Editing a minibinder against a Rhodobacterales transglycosylase

The binder covered a surface of loops and short helical stretches, where prolines, a methionine and a tryptophan lay beside polar side chains and exposed backbone. This surface belonged to a transglycosylase SLT domain-containing protein from Rhodobacterales, possibly shown here as a single domain. All structures and binding effects below came from computation, and none was measured.

Target: MPFAQNFNAMSLDFHGANSFIEKNRLEASQSGGMSAELYALRERLLTIPPQVQEELLPSRFYDYALTVANRYDIPSQIFFNLITTESNWNPVVTSSRGAIGLTQLMPQTAVELGVNPWNAQQNIEGGARYLRQQKDQFGTWSLALAAYNAGPGAVSKYGGIPPYKETEAYVQKILGH

Starting binder: MRDRANMTEEELEDDLEDFGRNLAAADQLRSAPNAPPQFAALYEQLRREYEARRRELERARRR

Modelled complex:
């Protein structure tokens, strides 16, 4: 299981997350000559153009994620929340521990799954397949998500969700609690 | 707070071994024919982190 970043500690420039601030980014297009206010706003929104914040950008991956969730018998809301939590739908984000892309696959996991984690479609399919493997092994979505975040070894060792604040928060966030 | 300052020598050894498996996987991914260049950058990132963890373990062993 990839060791996904703690989303509470993560500073993200990502799609659809900050509509008000992102709507104001359009005015900062040229280096030099920017007002201090506009420059500060630009730094908060740096990689999320307003056109991307609209309803259409999430859709470039949503249809495939839905298809894949259905293929692996994963409730679509769980899989969408996982992708949101892991990467906020950014296909090129990496973590300090080496997790890659939309579903934050660790290199070892990507090799075991036989997927190219830099390819958005393969990353989505690999993440779903990995989550399904955890569900099959541990029996509940709570334990599968804990295994996805903390590794199946940790779930086995503790006989349940490991007593890690990050993992507990991760499971609750994705399940909607 | 950083839990690494409180890790035992055995915990540091286990952590380094796990990180090493991940580094080996990154090396495999970057060595494949036509591997995208970002695999090389990922490998270098993980290699630096591995060496930092290795030095941390060496310091713990000297106490």
């Amino acid at each position: 299981m990839p060791f996904a970043q703690n989303f509470n500690a993560m500073s993200l420039d990502f799609h659809g997350a900050n509509s008000f601030i992102e709507k104001n980014r359009l005015e900062a297009s040229q280096s030099g000559g920017m007002s201090a206010e506009l420059y500060a706003l630009r730094e908060r929104l740096l990689t999320i153009p307003p056109q991307v914040q609209e309803e259409l950008l999430p859709s470039r991956f949503y249809d495939y994620a839905l298809t894949v969730a259905n293929r692996y018998d994963i409730p679509s809301q769980i899989f969408f929340n996982l992708i949101t939590t892991e990467s906020n739908w950014n296909p090129v984000v990496t973590s300090s521990r080496g997790a890659i892309g939309l579903t934050q696959l660790m290199p070892q996991t990507a090799v075991e799954l036989g997927v190219n984690p830099w390819n958005a479609q393969q990353n989505i399919e690999g993440g779903a397949r990995y989550l399904r493997q955890q569900k099959d092994q541990f029996g509940t979505w709570s334990l599968a998500l804990a295994a996805y975040n903390a590794g199946p070894g940790a779930v086995s060792k503790y006989g349940g969700i490991p007593p890690y604040k990050e993992t507990e928060a991760y499971v609750q966030k994705i399940l909607g609690h | 707070m950083r839990d690494r300052a409180n890790m035992t020598e055995e915990e540091l050894e286990d952590d380094l071994e796990d990180f090493g498996r991940n580094l080996a996987a990154a090396d495999q991914l970057r060595s494949a024919p036509n591997a995208p260049p970002q695999f090389a950058a990922l490998y270098e990132q993980l290699r630096r982190e591995y060496e930092a963890r290795r030095r941390e373990l060496e310091r713990a062993r000297r106490r």

The 63-residue binder presented two helices. The first lay across the target's Met106, Pro107, Gln108 and Val111, while the second ran from Trp118 to the loop spanning Ser95 to Ile100. Each trial edited the working design, the best one up to that point.

Trial 1. F39R and L46F changed the binder's second helix, where Phe39 had packed against the target's Pro117 and Trp118, and Leu46 against Gly98. Computed binding went down. The binder shifted, and Phe46 reached Met106 and Pro107, but Arg39 only grazed Trp118. The lost aromatic packing may have outweighed the gain.

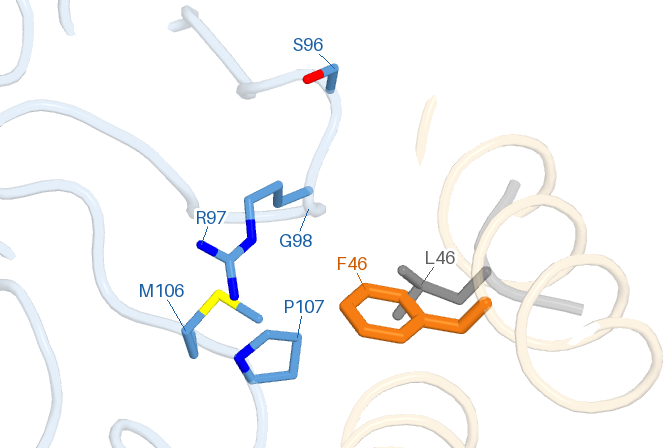
L46F near target Gly98, Met106 and Pro107, with the old side chain gray, the new one orange and target residues blue. Dashes in these pictures mark polar contacts in a single prediction; the description keeps to bonds found in a majority of the models.

Trial 2. D18W replaced a binder aspartate with no steady contact, and A25T an alanine resting on the target's Pro107 and Gln108. The predicted effect was strongly negative. No reliable pose emerged. Branched threonine may have crowded the alanine's site, though the bulky tryptophan could also have been responsible.

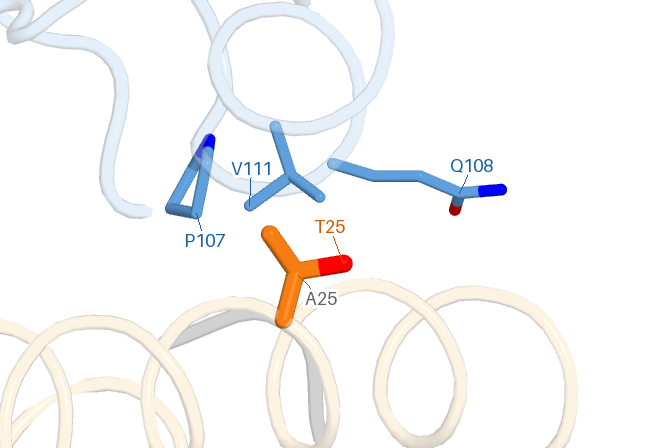
A25T, overlaid on the earlier pose, with target Pro107, Gln108 and Val111.

Trial 3. N22Q lengthened the binder's Asn22, which had touched the target's Met106 and Pro107 and hydrogen-bonded to the Gln108 backbone; Y50L replaced a tyrosine without steady contact. Computed binding was essentially unchanged, and neither edit was kept. In a shifted pose, Gln22 gave up Pro107 but preserved the other interactions, suggesting that either amide could serve.

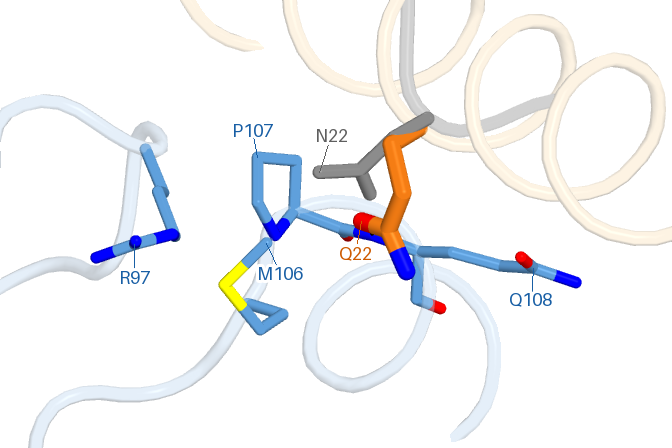
N22Q beside target Met106, Pro107 and Gln108.

Trial 4. A25L enlarged the binder's alanine over the target's Pro107 and Gln108, while L46E put a charge where leucine had met Gly98. Computed binding fell steeply, leaving no trustworthy placement. Leucine may have been too large, or the carboxylate too costly to shield from water.

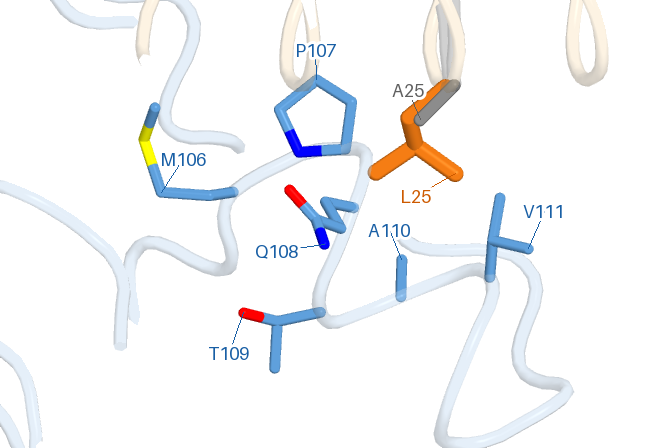
A25L, overlaid on the earlier pose, with target Pro107, Gln108 and Val111.

Trial 5. A25T, again facing the target's Pro107 and Gln108, came with Q38H, at a binder glutamine lying against Trp118. The predicted effect was large and negative, and the pose was uncertain. Every enlargement of Ala25 had now ended this way, whatever its partner edit, which suggested a tight fit without isolating it.

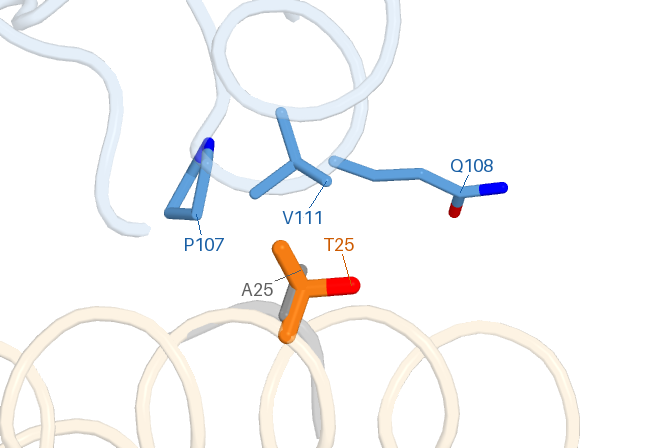
A25T, overlaid on the earlier pose, near target Pro107, Gln108 and Val111.

Trial 6. F39L, L42S and L46F reworked the binder's second helix. Phe39 had covered the target's Pro117 and Trp118, Leu42 had met Gly98 and Ile100, and Leu46 had touched Gly98. Computed binding dropped sharply, with no dependable pose. Since Phe46 had allowed docking in trial 1, the nonpolar surface lost at 42, perhaps also at 39, was the likelier cause.

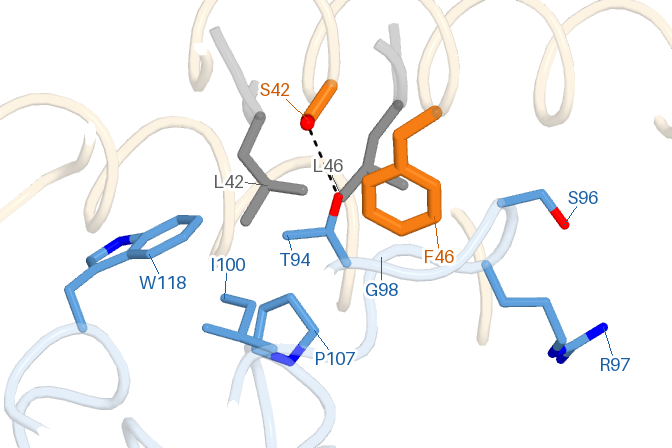
L46F and L42S with target Gly98, Ile100, Pro107 and Trp118.

Trial 7. N22Q returned, at the binder's contact with the target's Met106, Pro107 and Gln108, together with F39N, which removed the ring from Pro117 and Trp118. Computed binding went up, and this became the working design. The pose shifted: Gln22 added a hydrogen bond to Gln108 while keeping the backbone one, Asn39 hydrogen-bonded to Trp118, and the binder's Asp18 formed a salt bridge with Arg97. Given trial 3, Asn39 or the pairing probably mattered, with a well-placed polar bond standing in for aromatic packing.

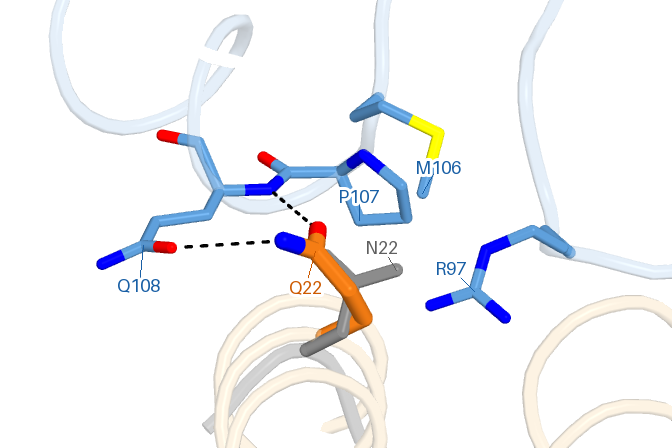
N22Q with target Arg97, Met106, Pro107 and Gln108.

Trial 8. R21L and Q28Y altered the binder's first helix, where Arg21 lay along the target's Gln108 and Gln28 now only brushed Val111. The predicted effect was markedly negative. Tyr28 packed against Val111, but Leu21 nearly lost Gln108. Arginine's long reach may have been worth more than the added ring.

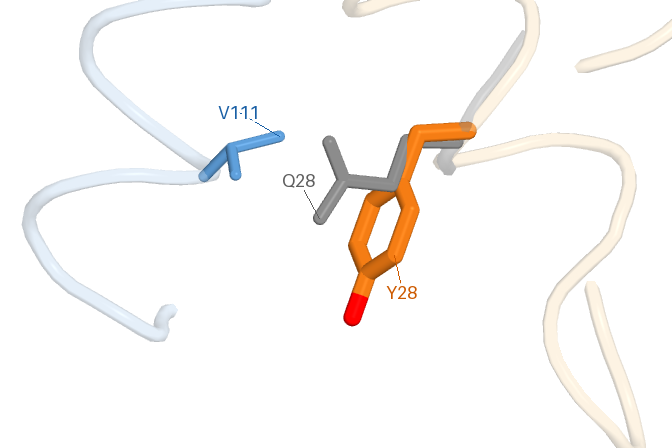
Q28Y beside target Val111.

Trial 9. Q38N shortened the binder's glutamine against the target's Trp118, and E49Y replaced a glutamate just touching Ser96. Computed binding went far down, and the binder could not be placed reliably. As in trial 5, Gln38 had been replaced, so its length may have mattered, although tyrosine might instead have crowded the loop.

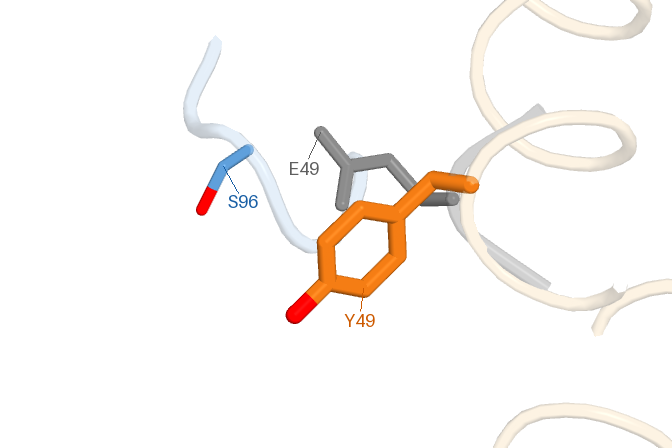
E49Y, overlaid on the earlier pose, beside target Ser96.

Trial 10. R21I, L29D and Q45H changed binder residues that had, respectively, leaned on the target's Gln108, packed against Pro107 and Val111, and hydrogen-bonded to the Ser95 backbone. A large negative effect was predicted, with no credible pose. Aspartate against a nonpolar patch seemed especially costly, but any of these edits could have contributed.

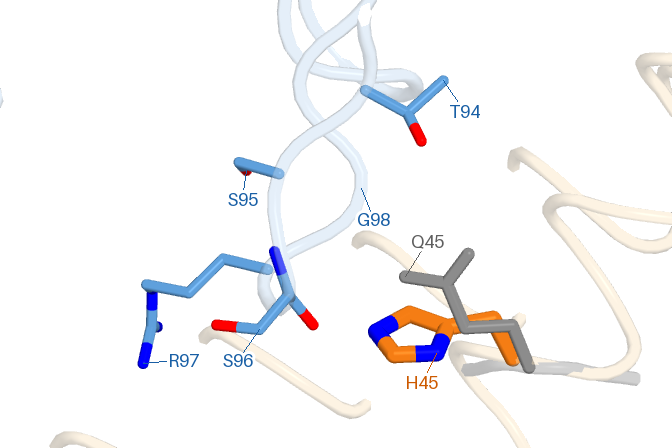
Q45H, overlaid on the earlier pose, with target Ser95, Ser96 and Arg97.

Trial 11. D14E, L29M and E49Q were conservative edits. The binder's Asp14 had grazed the target's Lys157, Leu29 had covered Pro107 and Val111, and Glu49 had brushed Ser96. The predicted effect was positive, and all were carried forward. Met29 extended its packing to Pro117, and Gln49 hydrogen-bonded to the Ser96 backbone; Glu14 had no steady partner, and the binder's Leu46 left Arg97 and Gly98. Methionine's flexible reach and the new amide were both plausible contributors.

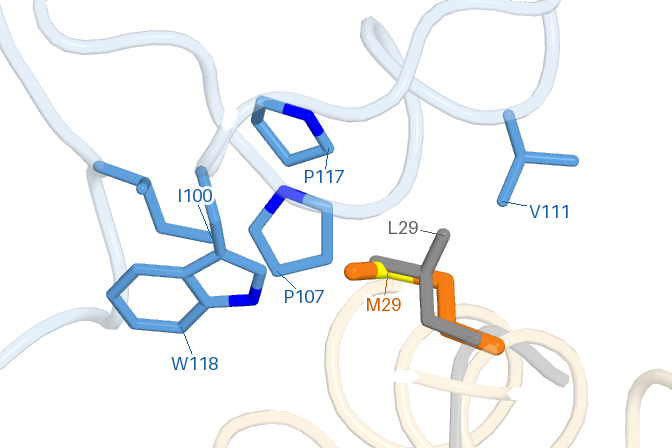
L29M among target Pro107, Val111, Pro117 and Trp118.

Trial 12. Q22N and M29L restored the binder's original residues, where Gln22 had engaged the target's Met106 and Gln108, and Met29 had spanned Pro107, Val111 and Pro117. Computed binding decreased greatly. Asn22 kept only the backbone hydrogen bond to Gln108, Leu29 fell short of Pro117, and the binder's Arg2 approached the like-charged Lys157. Length apparently mattered at one or both edited positions.

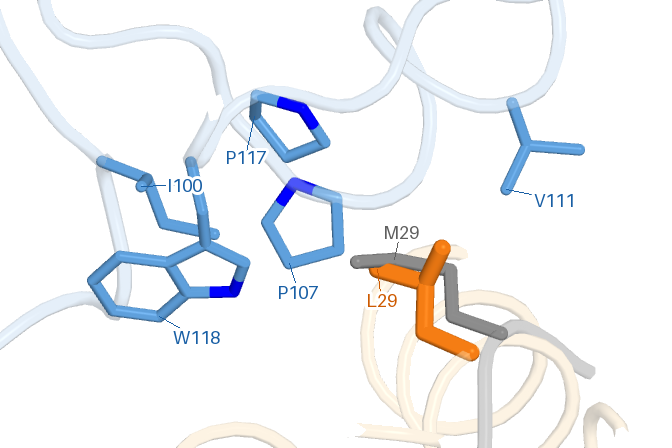
M29L with target Pro107, Val111 and Pro117.

Trial 13. L16Y changed a binder leucine without steady target contact, and F19M a phenylalanine packed against the target's Arg97. Computed binding rose, giving a new working design. Tyr16 made no steady contact either, Met19 only skimmed Arg97, and the binder's Gln49 lost its bond to Ser96. These contacts did not explain the gain.

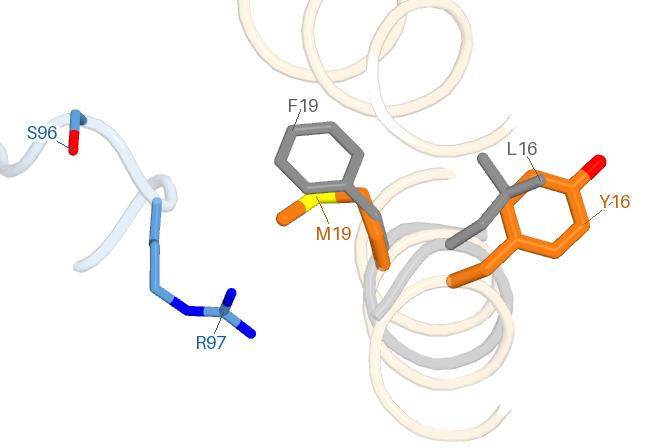
F19M and L16Y with target Ser96 and Arg97.

Trial 14. R4P and P36T fell in the binder's loops, where Arg4 sat near the target's like-charged Arg97 and Pro36 brushed Trp118. The predicted effect was negative. Neither new residue contacted the target steadily, although the binder's Leu42 gained Ile100 and Gln49 regained Ser96. Removing a repulsion should have helped, so altered loop conformations were a possible explanation.

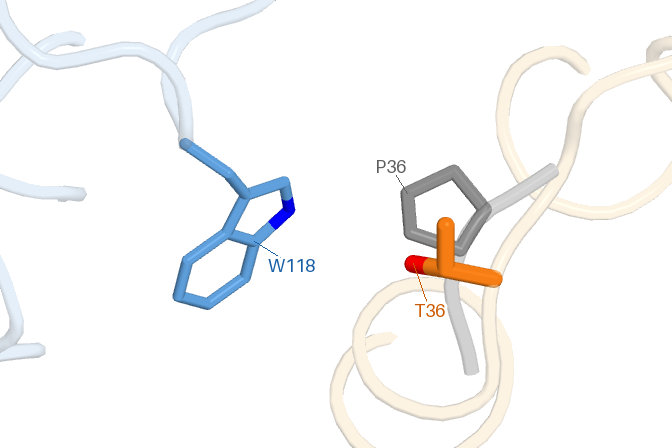
P36T near target Trp118.

Trial 15. D18E lengthened the binder's aspartate salt-bridged to the target's Arg97, and R53S removed a positive charge near that same arginine. Computed binding held about level, and the working design stood. Glu18 scarcely reached Arg97, and Ser53 had no steady contact. A lost attraction and a relieved repulsion may have cancelled.

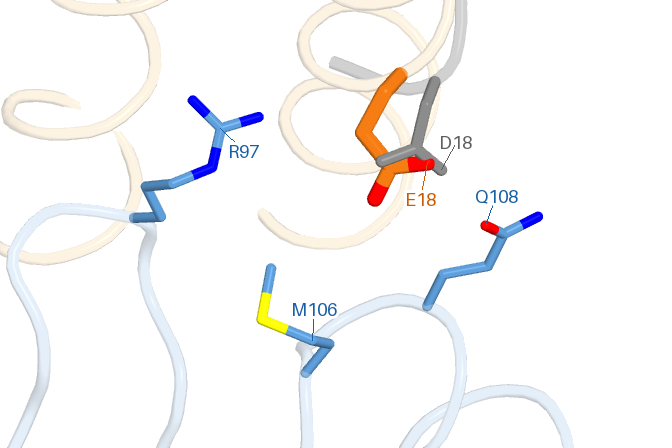
D18E with target Arg97, Met106 and Gln108.

Trial 16. R2E reversed the charge of a binder arginine lying against the target's Tyr164, while E11I replaced a glutamate at the edge of Tyr158. Down went computed binding. Both new residues lacked steady contacts, and the binder's Asp18 lost its bridge to Arg97. Those losses probably outweighed Arg4 moving away from Arg97 and Gln49 recovering its Ser96 bond.

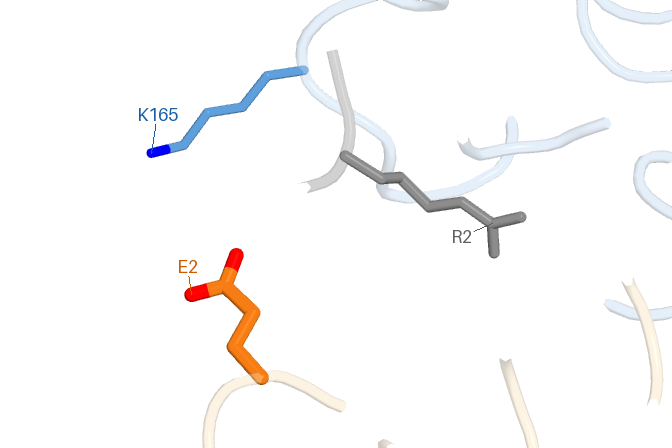
R2E near target Lys165, with the old binder overlaid on the new pose.

Trial 17. Q22R, P36D and N39D introduced charges into the binder. Gln22 had touched the target's Met106 and bonded to Gln108, Pro36 had grazed Trp118, and Asn39 had hydrogen-bonded to it. The predicted effect was severely negative, and no convincing pose remained. Arginine may have been too long and too near Arg97, while the aspartates may have been poorly solvated beside the tryptophan.

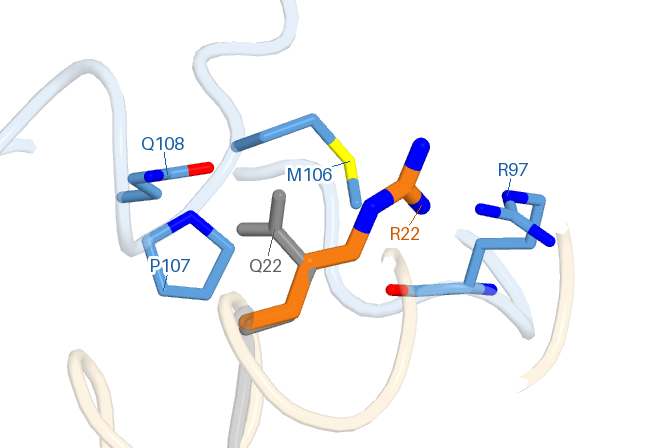
Q22R, overlaid on the earlier pose, with target Arg97, Met106 and Gln108.

Trial 18. E14R reversed the binder's Glu14, by now salt-bridged to the target's Lys157, and M19T replaced the methionine skimming Arg97. Computed binding declined. Arg14 faced a like charge, Thr19 had no steady contact, and the binder's Asp18 bridge to Arg97 disappeared, although Gln49 again bonded to Ser96. Poorer charge pairing was the likely reason.

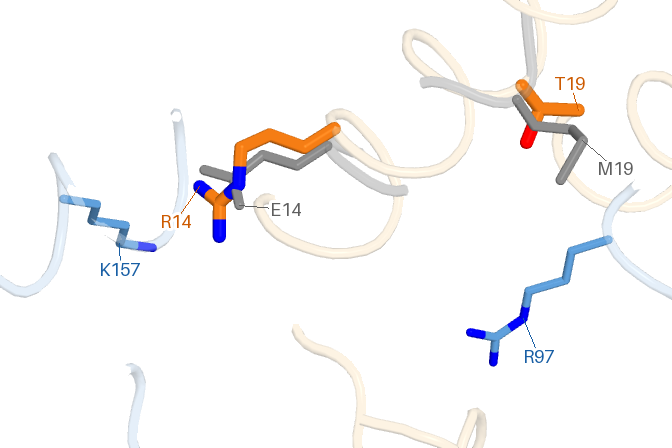
E14R and M19T with target Arg97 and Lys157.

The best design was the one from trial 13, carrying D14E, L16Y, F19M, N22Q, L29M, F39N and E49Q. Its computed binding was far above that of the start, and its interface was predicted with confidence.

Final binder: MRDRANMTEEELEEDYEDMGRQLAAADQMRSAPNAPPQNAALYEQLRRQYEARRRELERARRR

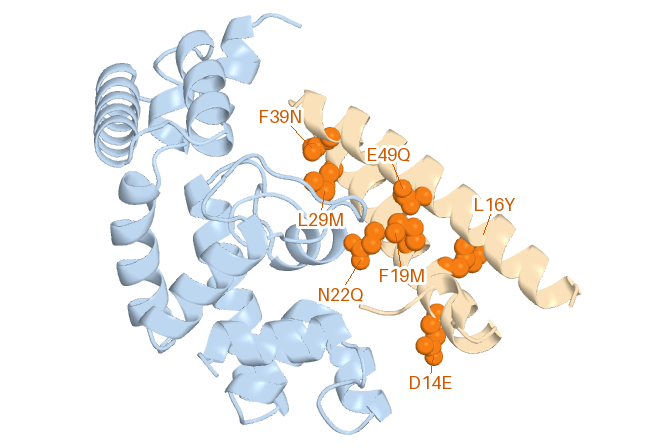
The final complex, with the target pale blue, the binder pale orange and side chains differing from the start as orange spheres.

What did this target want? Because edits always came in groups, each preference was an inference. On the binder's first helix, the predictions favored glutamine at 22 to hydrogen-bond with the target's Gln108, arginine at 21 alongside it, a small alanine at 25 over Pro107, and methionine at 29 reaching across Val111 to Pro117. On the second, they favored Gln38, Asn39 and Leu42 around the target's Trp118, and Gln45 bonding to the Ser95 and Ser96 backbone.

At the margins, the predictions favored acidic binder residues, with Glu14 opposite the target's Lys157 and Asp15 and Asp18 opposite Arg97, as well as Arg2 against Tyr164. They disfavored variants that enlarged binder position 25, made 42 small and polar, charged 22, 29, 39 or 46, or set a positive residue against Lys157.